# Designing a minibinder against a bacterial DUF3168 domain-containing protein

The target is a bacterial DUF3168 domain-containing protein.

Target sequence: MINTILQKLREQLILVPALRSVFVGDYSVPAAQLPAALLKVVRIENNPVSEEVATIAATVSIEIIFTPKTDVSDRLTLTKELADAVFMTASSLAIKLRNVHINAQKQDSASINATFSWAEMIK

Starting binder: MDTYHVALRYGDDEERRSVSVPPDASRDERRRAVLAADDELADRLRARGDPSRDDIDPVAVTLDRAV

A model of the two together, with the target as the first chain:
């Protein structure tokens, strides 16, 4: 499920007109590929609810790195499209979206941490 | 033509594919093209070692606009 979440996020984000690239994992993104989104899994929780079923929660960090010339309008547009991609991913996979936290305090980047939750069979 | 470059990885193996769409292609047309390229790459990686799709890591997608 986790790689499916990452693949769906990547699919949704590359459609955002202002983005040049989407990377998964710890990458140093070349300037020619900015603005970019960086995806990584920052936490996985496994909470058994019965002998046969567990609730899994994965927290994904999505960081947008802007160009030095990105204006306020472009930053707001990219942040909105990032949030939309998170909601569309959870909807398309029929999984729950528990937490979405946006941090836009940095001048050159913004991030969203989103927690996706689903049930899996233990056995 | 606008060109998407997609990359997937299984272990140390990385596969890349380009797919092109008209510059006026709809969002749905672009999504279908990128998804088809991803599916093709995943099939090639499975043929090498029979991994599940969940064992294949998404790496990158980049867009080169036709200018």
């Amino acid at each position: 499920m986790i790689n499916t979440i990452l693949q769906k996020l990547r699919e949704q984000l590359i459609l955002v007109p202002a983005l040049r690239s989407v990377f998964v994992g710890d990458y140093s993104v070349p300037a020619a590929q900015l603005p970019a989104a960086l995806l990584k899994v920052v936490r996985i929780e496994n909470n058994p609810v019965s002998e046969e079923v567990a609730t899994i929660a994965a927290t994904v960090s999505i960081e947008i790195i802007f160009t030095p010339k990105t204006d306020v309008s472009d930053r707001l547009t990219l942040t909105k499209e990032l949030a939309d991609a998170v909601f569309m991913t959870a909807s398309s996979l029929a999984i729950k979206l528990r937490n979405v936290h946006i941090n836009a305090q940095k001048q050159d980047s913004a991030s969203i941490n989103a927690t996706f939750s689903w049930a899996e069979m233990i056995k | 033509m606008d060109t998407y470059h997609v990359a997937l990885r299984y272990g140390d193996d990385e596969e890349r594919r380009s797919v092109s769409v008209p510059p006026d292609a709809s969002r749905d047309e672009r999504r279908r093209a990128v998804l088809a390229a991803d599916d093709e790459l995943a099939d090639r990686l499975r043929a090498r070692g029979d991994p599940s799709r969940d064992d294949i890591d998404p790496v990158a997608v980049t867009l080169d606009r036709a200018v």

All structures and outcomes here are computed predictions, untested by experiment.

## The binder's helix and third strand

D38E likely disfavors complex formation. In the parent, the best design so far, D38 on the binder's helix forms a salt bridge with target R10. Glutamate keeps the charge, yet the mutant finds no reliable pose, which suggests that side-chain length matters here. D38 stays.

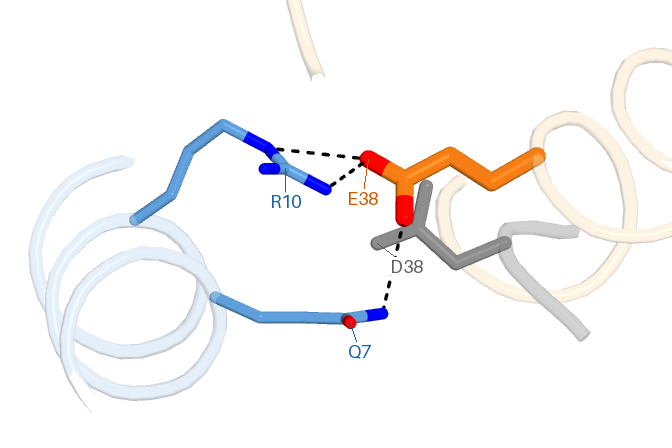
D38E beside target Q7 and R10, with the old side chain gray, the new one orange and target residues blue. In every panel, a dashed line is a polar contact in that particular model; some don't hold up in repeat predictions, and the text doesn't count them.

In the V34I+D57E+A60N mutant, the predicted hold on the target is much stronger. The larger I34 on the binder's helix now brushes target I14 and L15. On the third strand, E57 gives up a hydrogen bond to target N3, while N60 keeps alanine's backbone hydrogen bond to target R10 and its packing on F23. Binder T62 also gains packing on that phenylalanine. Broader nonpolar contact may help, but no single replacement can be credited. This mutant becomes the parent.

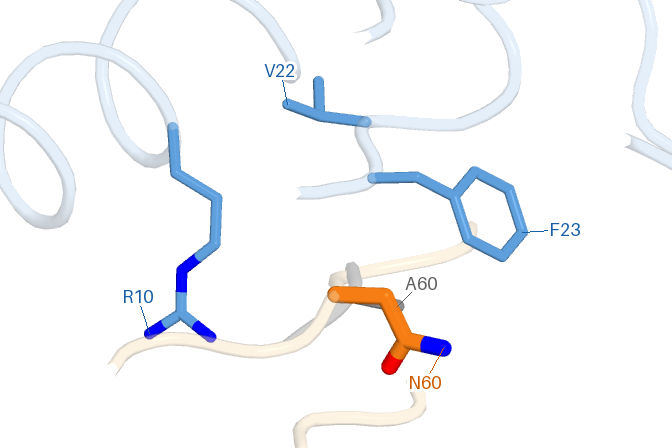
A60N with target R10, V22 and F23.

As for R27M, the mutant is expected to bind more loosely than the parent. On the binder's helix, R27 rests against target P17, whereas methionine rests against L15. The new hydrophobic contact may not make up for losing a charged, hydrogen-bonding group. R27 is kept.

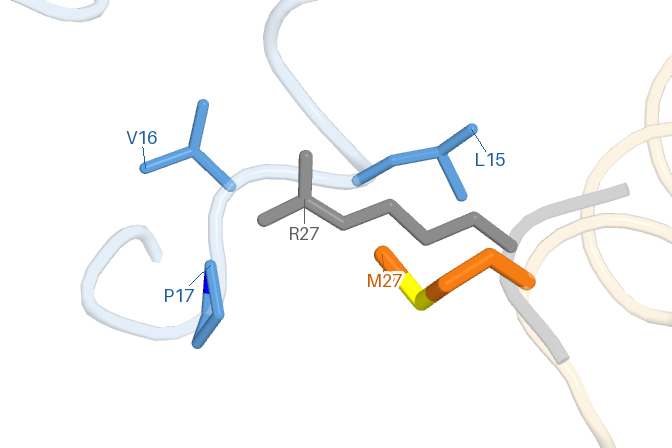
R27M with target L15, V16 and P17.

## The strands and their surroundings

Compared with the parent, A7E+T62H+R65V is judged far worse in predicted binding, and it is dropped. In the parent, the first-strand A7 backbone hydrogen-bonds to target R10, third-strand T62 packs against target S21 and F23, and loop residue R65 grazes target P17. The mutant cannot be placed reliably, and the three effects cannot be separated.

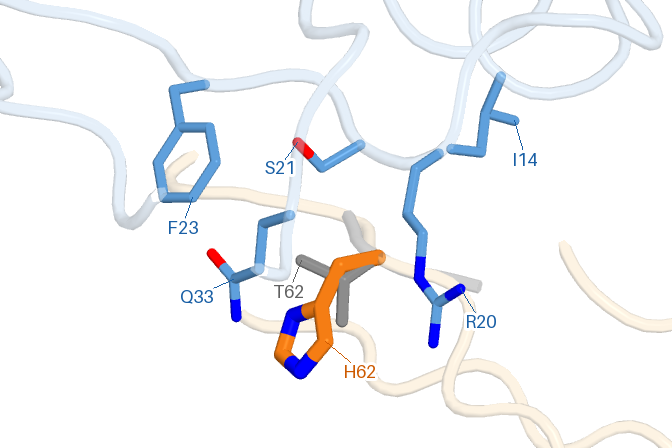
T62H with target I14, R20, S21, F23 and Q33.

When introduced into the binder, P58D is predicted to impair binding severely. This third-strand proline nestles against N3, L6, Q7 and R10 of the target's helix and V24 of its strand. With aspartate, no dependable complex emerges. The site probably suits a compact, rigid, nonpolar ring better than a charge that must shed water. P58 stays.

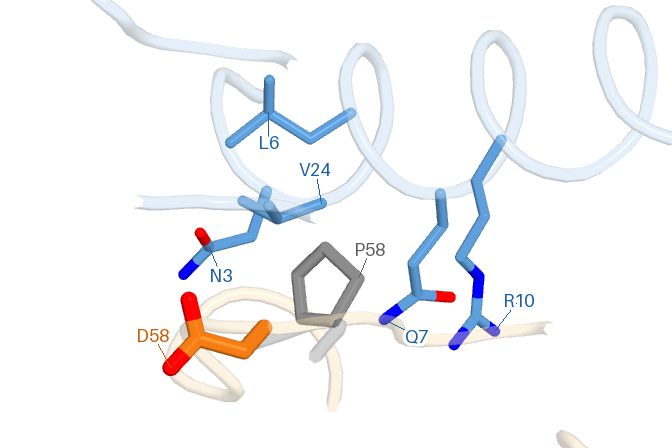
P58D, overlaid on the parent's pose, with target N3, L6, Q7, R10 and V24.

Against the target, L8P makes for a much worse binder in the model, with no settled pose. L8, in the binder's first strand, only grazes target R10, so lost contact explains little. More likely proline, which lacks a backbone NH, distorts the sheet. Leucine is retained.

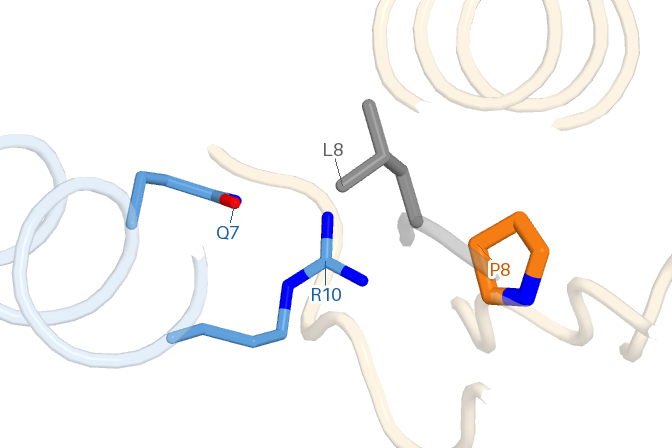
L8P with target Q7 and R10.

## Along the target's helix

A7M+R27K+R31Q likely leaves complex formation about the same. Binder M7 only brushes target R10, and K27 trades packing on target P17 for a light touch on L15. On the binder's helix, Q31 still packs against target L15 but loses arginine's packing and salt bridge with target E11, and L35 also loses its packing there. That salt bridge appears dispensable, at least in this combination. The parent is unchanged.

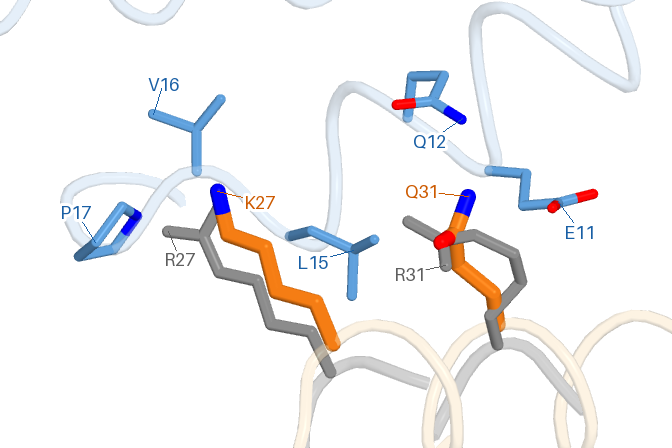
R31Q and R27K with target E11, Q12, L15, V16 and P17.

In the D38Y mutant, the computed hold on the target is much weaker, and the pose is unresolved. A bulky, neutral ring cannot reproduce the salt bridge to target R10. Together with D38E, this suggests that the position needs both a negative charge and a short reach. D38 stays.

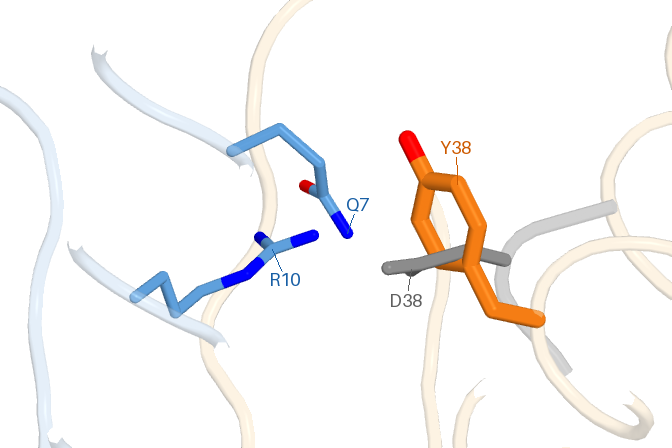
D38Y with target Q7 and R10.

With R27L+R31N+D38E, the binder is expected to bind far more loosely and has no reliable placement. The replacements alter three helix residues that, in the parent, meet target P17, E11, L15 and R10. D38E was unfavorable alone, but the share due to removing the two arginines is unknown. None is carried forward.

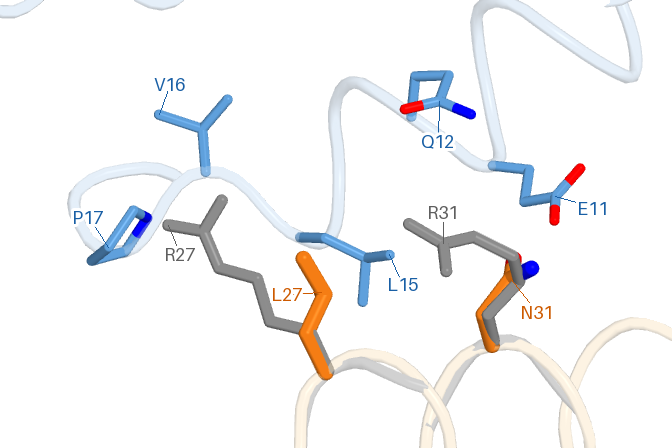
R31N and R27L, overlaid on the parent's pose, with target E11, Q12, L15, V16 and P17.

## The paired strands and the adjoining loop

Set against the parent, V61H is judged far worse in predicted binding. Binder V61 pairs its backbone with target V22, and its side chain packs against that residue, R10 and I14. Valine favors strands and fits snug nonpolar sites. The larger, polar histidine probably does not fit, as the mutant yields no trustworthy pose. V61 remains.

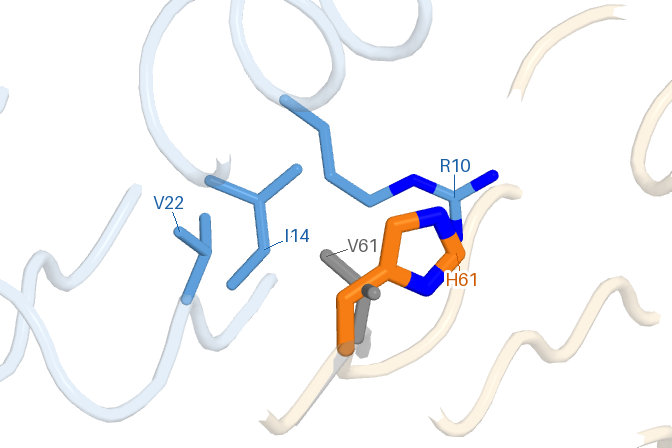
V61H with target R10, I14 and V22.

Introducing D55L+E57L+P58T is predicted to impair binding greatly, leaving the complex ill-defined. Binder D55, in the loop, and E57 only skim target N3, whereas P58 is closely packed against the target. Losing the proline is a plausible cause, given P58D, though this mutant does not isolate it. The parent stands.

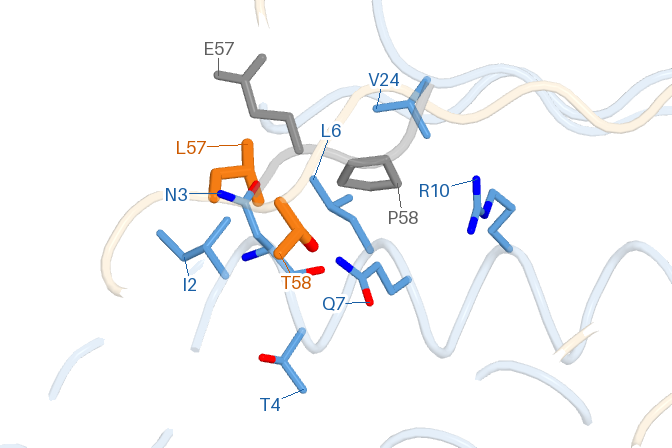
P58T and E57L, overlaid on the parent's pose, with target I2, N3, T4, L6, Q7, R10 and V24.

## The binder's helix and second strand

L35M makes for a better binder against the target, by prediction. On the binder's helix, L35 packs against target E11, while the more flexible methionine just brushes K8 and E11. Binder R27 gains packing on target L15, but D38 now lies near the like charge of target E11. In this model, binder R31, T62 and L63 lose contacts with target E11, F23 and R20, respectively. These mixed shifts do not clearly explain the gain. The mutant becomes the parent.

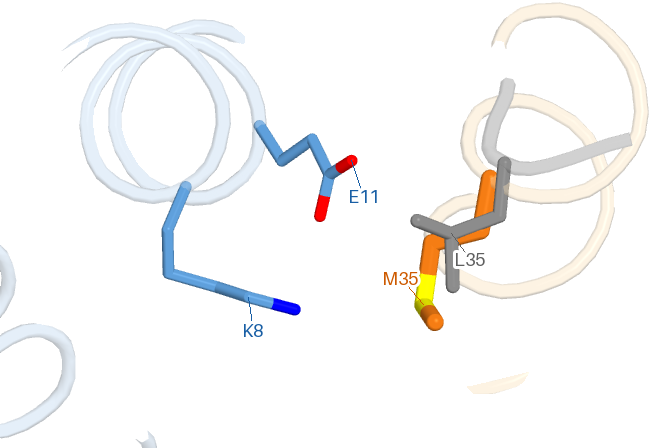
L35M with target K8 and E11.

R17K likely favors complex formation. Neither arginine nor lysine at this second-strand position of the binder makes steady contact with the target, and the charge is conserved. The contacts offer no explanation, and any effect is presumably indirect. K17 joins the parent.

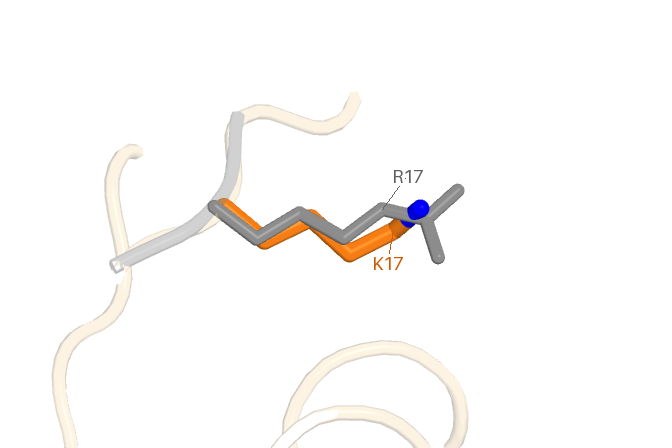
R17K, with no target residue near enough to be drawn.

## The first strand and the loop before the third

In the Y4E mutant, the modelled hold on the target is much weaker, and no convincing pose is found. Y4, on the binder's first strand, lays its ring against target I14. Glutamate offers a charge in place of that broad surface, probably a poor match for a hydrophobic partner. Y4 is kept.

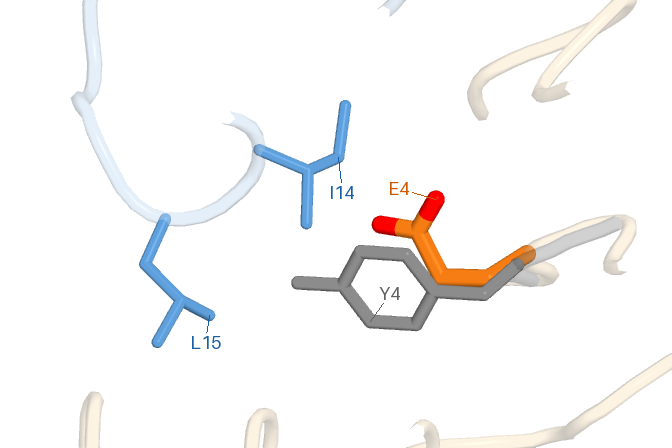
Y4E, overlaid on the parent's pose, with target I14 and L15.

As for I56F, the mutant is expected to bind much like the parent. Either side chain in this binder loop makes only glancing contact with target N3. Binder D55 gains hydrogen bonds to target N3, M35 packs against target E11, and D38 no longer sits close to that glutamate, all without net benefit. I56 stays.

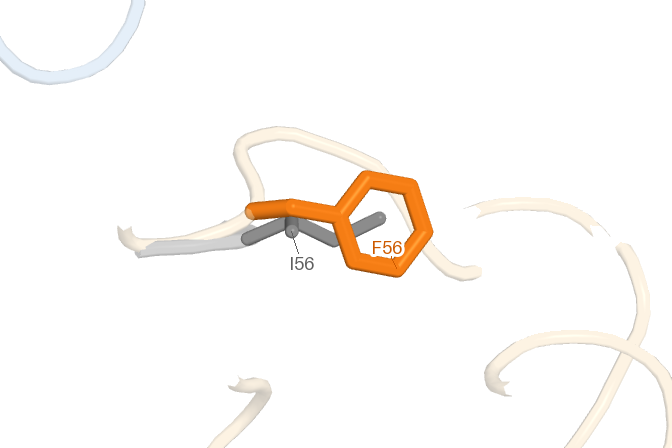
I56F, with no target residue near enough to be drawn.

Measured against the parent in the model, A7D is judged to bind far worse. Its backbone hydrogen bond to target R10 survives, and binder I34 gains packing on target E11, so the contacts do not explain the loss. Both mutants with an acid at position 7 fare badly, while the one with methionine holds level, hinting that negative charge is unwelcome despite the nearby arginine. A7 remains.

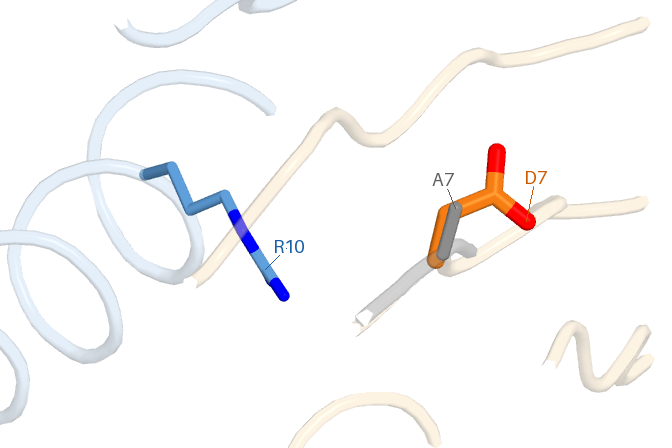
A7D with target R10.

When introduced into the binder, R30M+I56T+P58K is predicted to impair binding severely, and no reliable pose results. In the parent, R30 on the helix packs against target L15, I56 grazes target N3, and P58 fits between the target's helix and strand. A long, charged lysine probably suits the proline's site poorly, although the other replacements may contribute. The mutant is discarded.

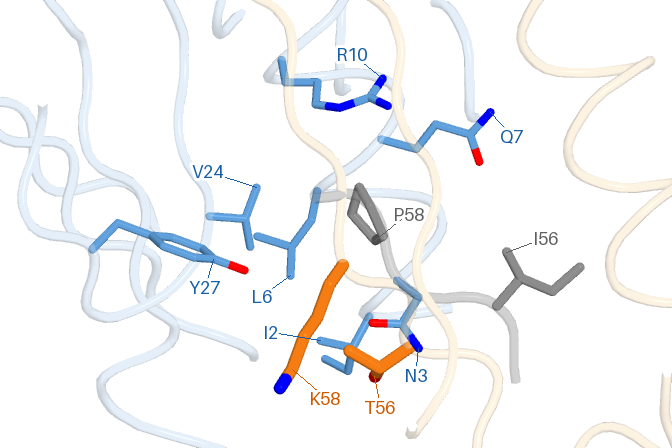
P58K and I56T, overlaid on the parent's pose, with target I2, N3, L6, Q7, R10, V24 and Y27.

## What the target asks of a binder

The best design carries R17K+V34I+L35M+D57E+A60N. It has a confidently modelled interface and is predicted to bind far better than the starting binder.

Final binder: MDTYHVALRYGDDEERKSVSVPPDASRDERRRAIMAADDELADRLRARGDPSRDDIEPVNVTLDRAV

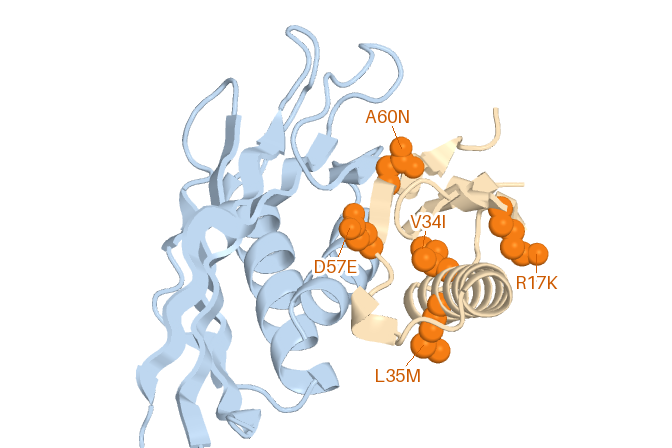
The final complex, with the target pale blue, the binder pale orange and side chains that differ from the start as orange spheres.

The predictions favor a binder whose third strand extends the target's sheet, with V59, V61 and L63 pairing backbones with target V24, V22 and R20. They favor proline at binder position 58, a small branched hydrophobic residue at 61, and tyrosine at 4 to cover target I14. Target R10 is best met by a short acid at binder position 38 and by the backbone of an uncharged residue at 7. Binder arginines 27, 30 and 31 pack around target L15, with positive charge apparently useful at 27. M35 and K17 each help for unclear reasons, and I34, E57 and N60 are supported only as a set.

The predictions argue against charge at binder position 58, acids at 4 and 7, histidine at 61, a longer or bulkier side chain at 38, and proline at position 8 in the first strand.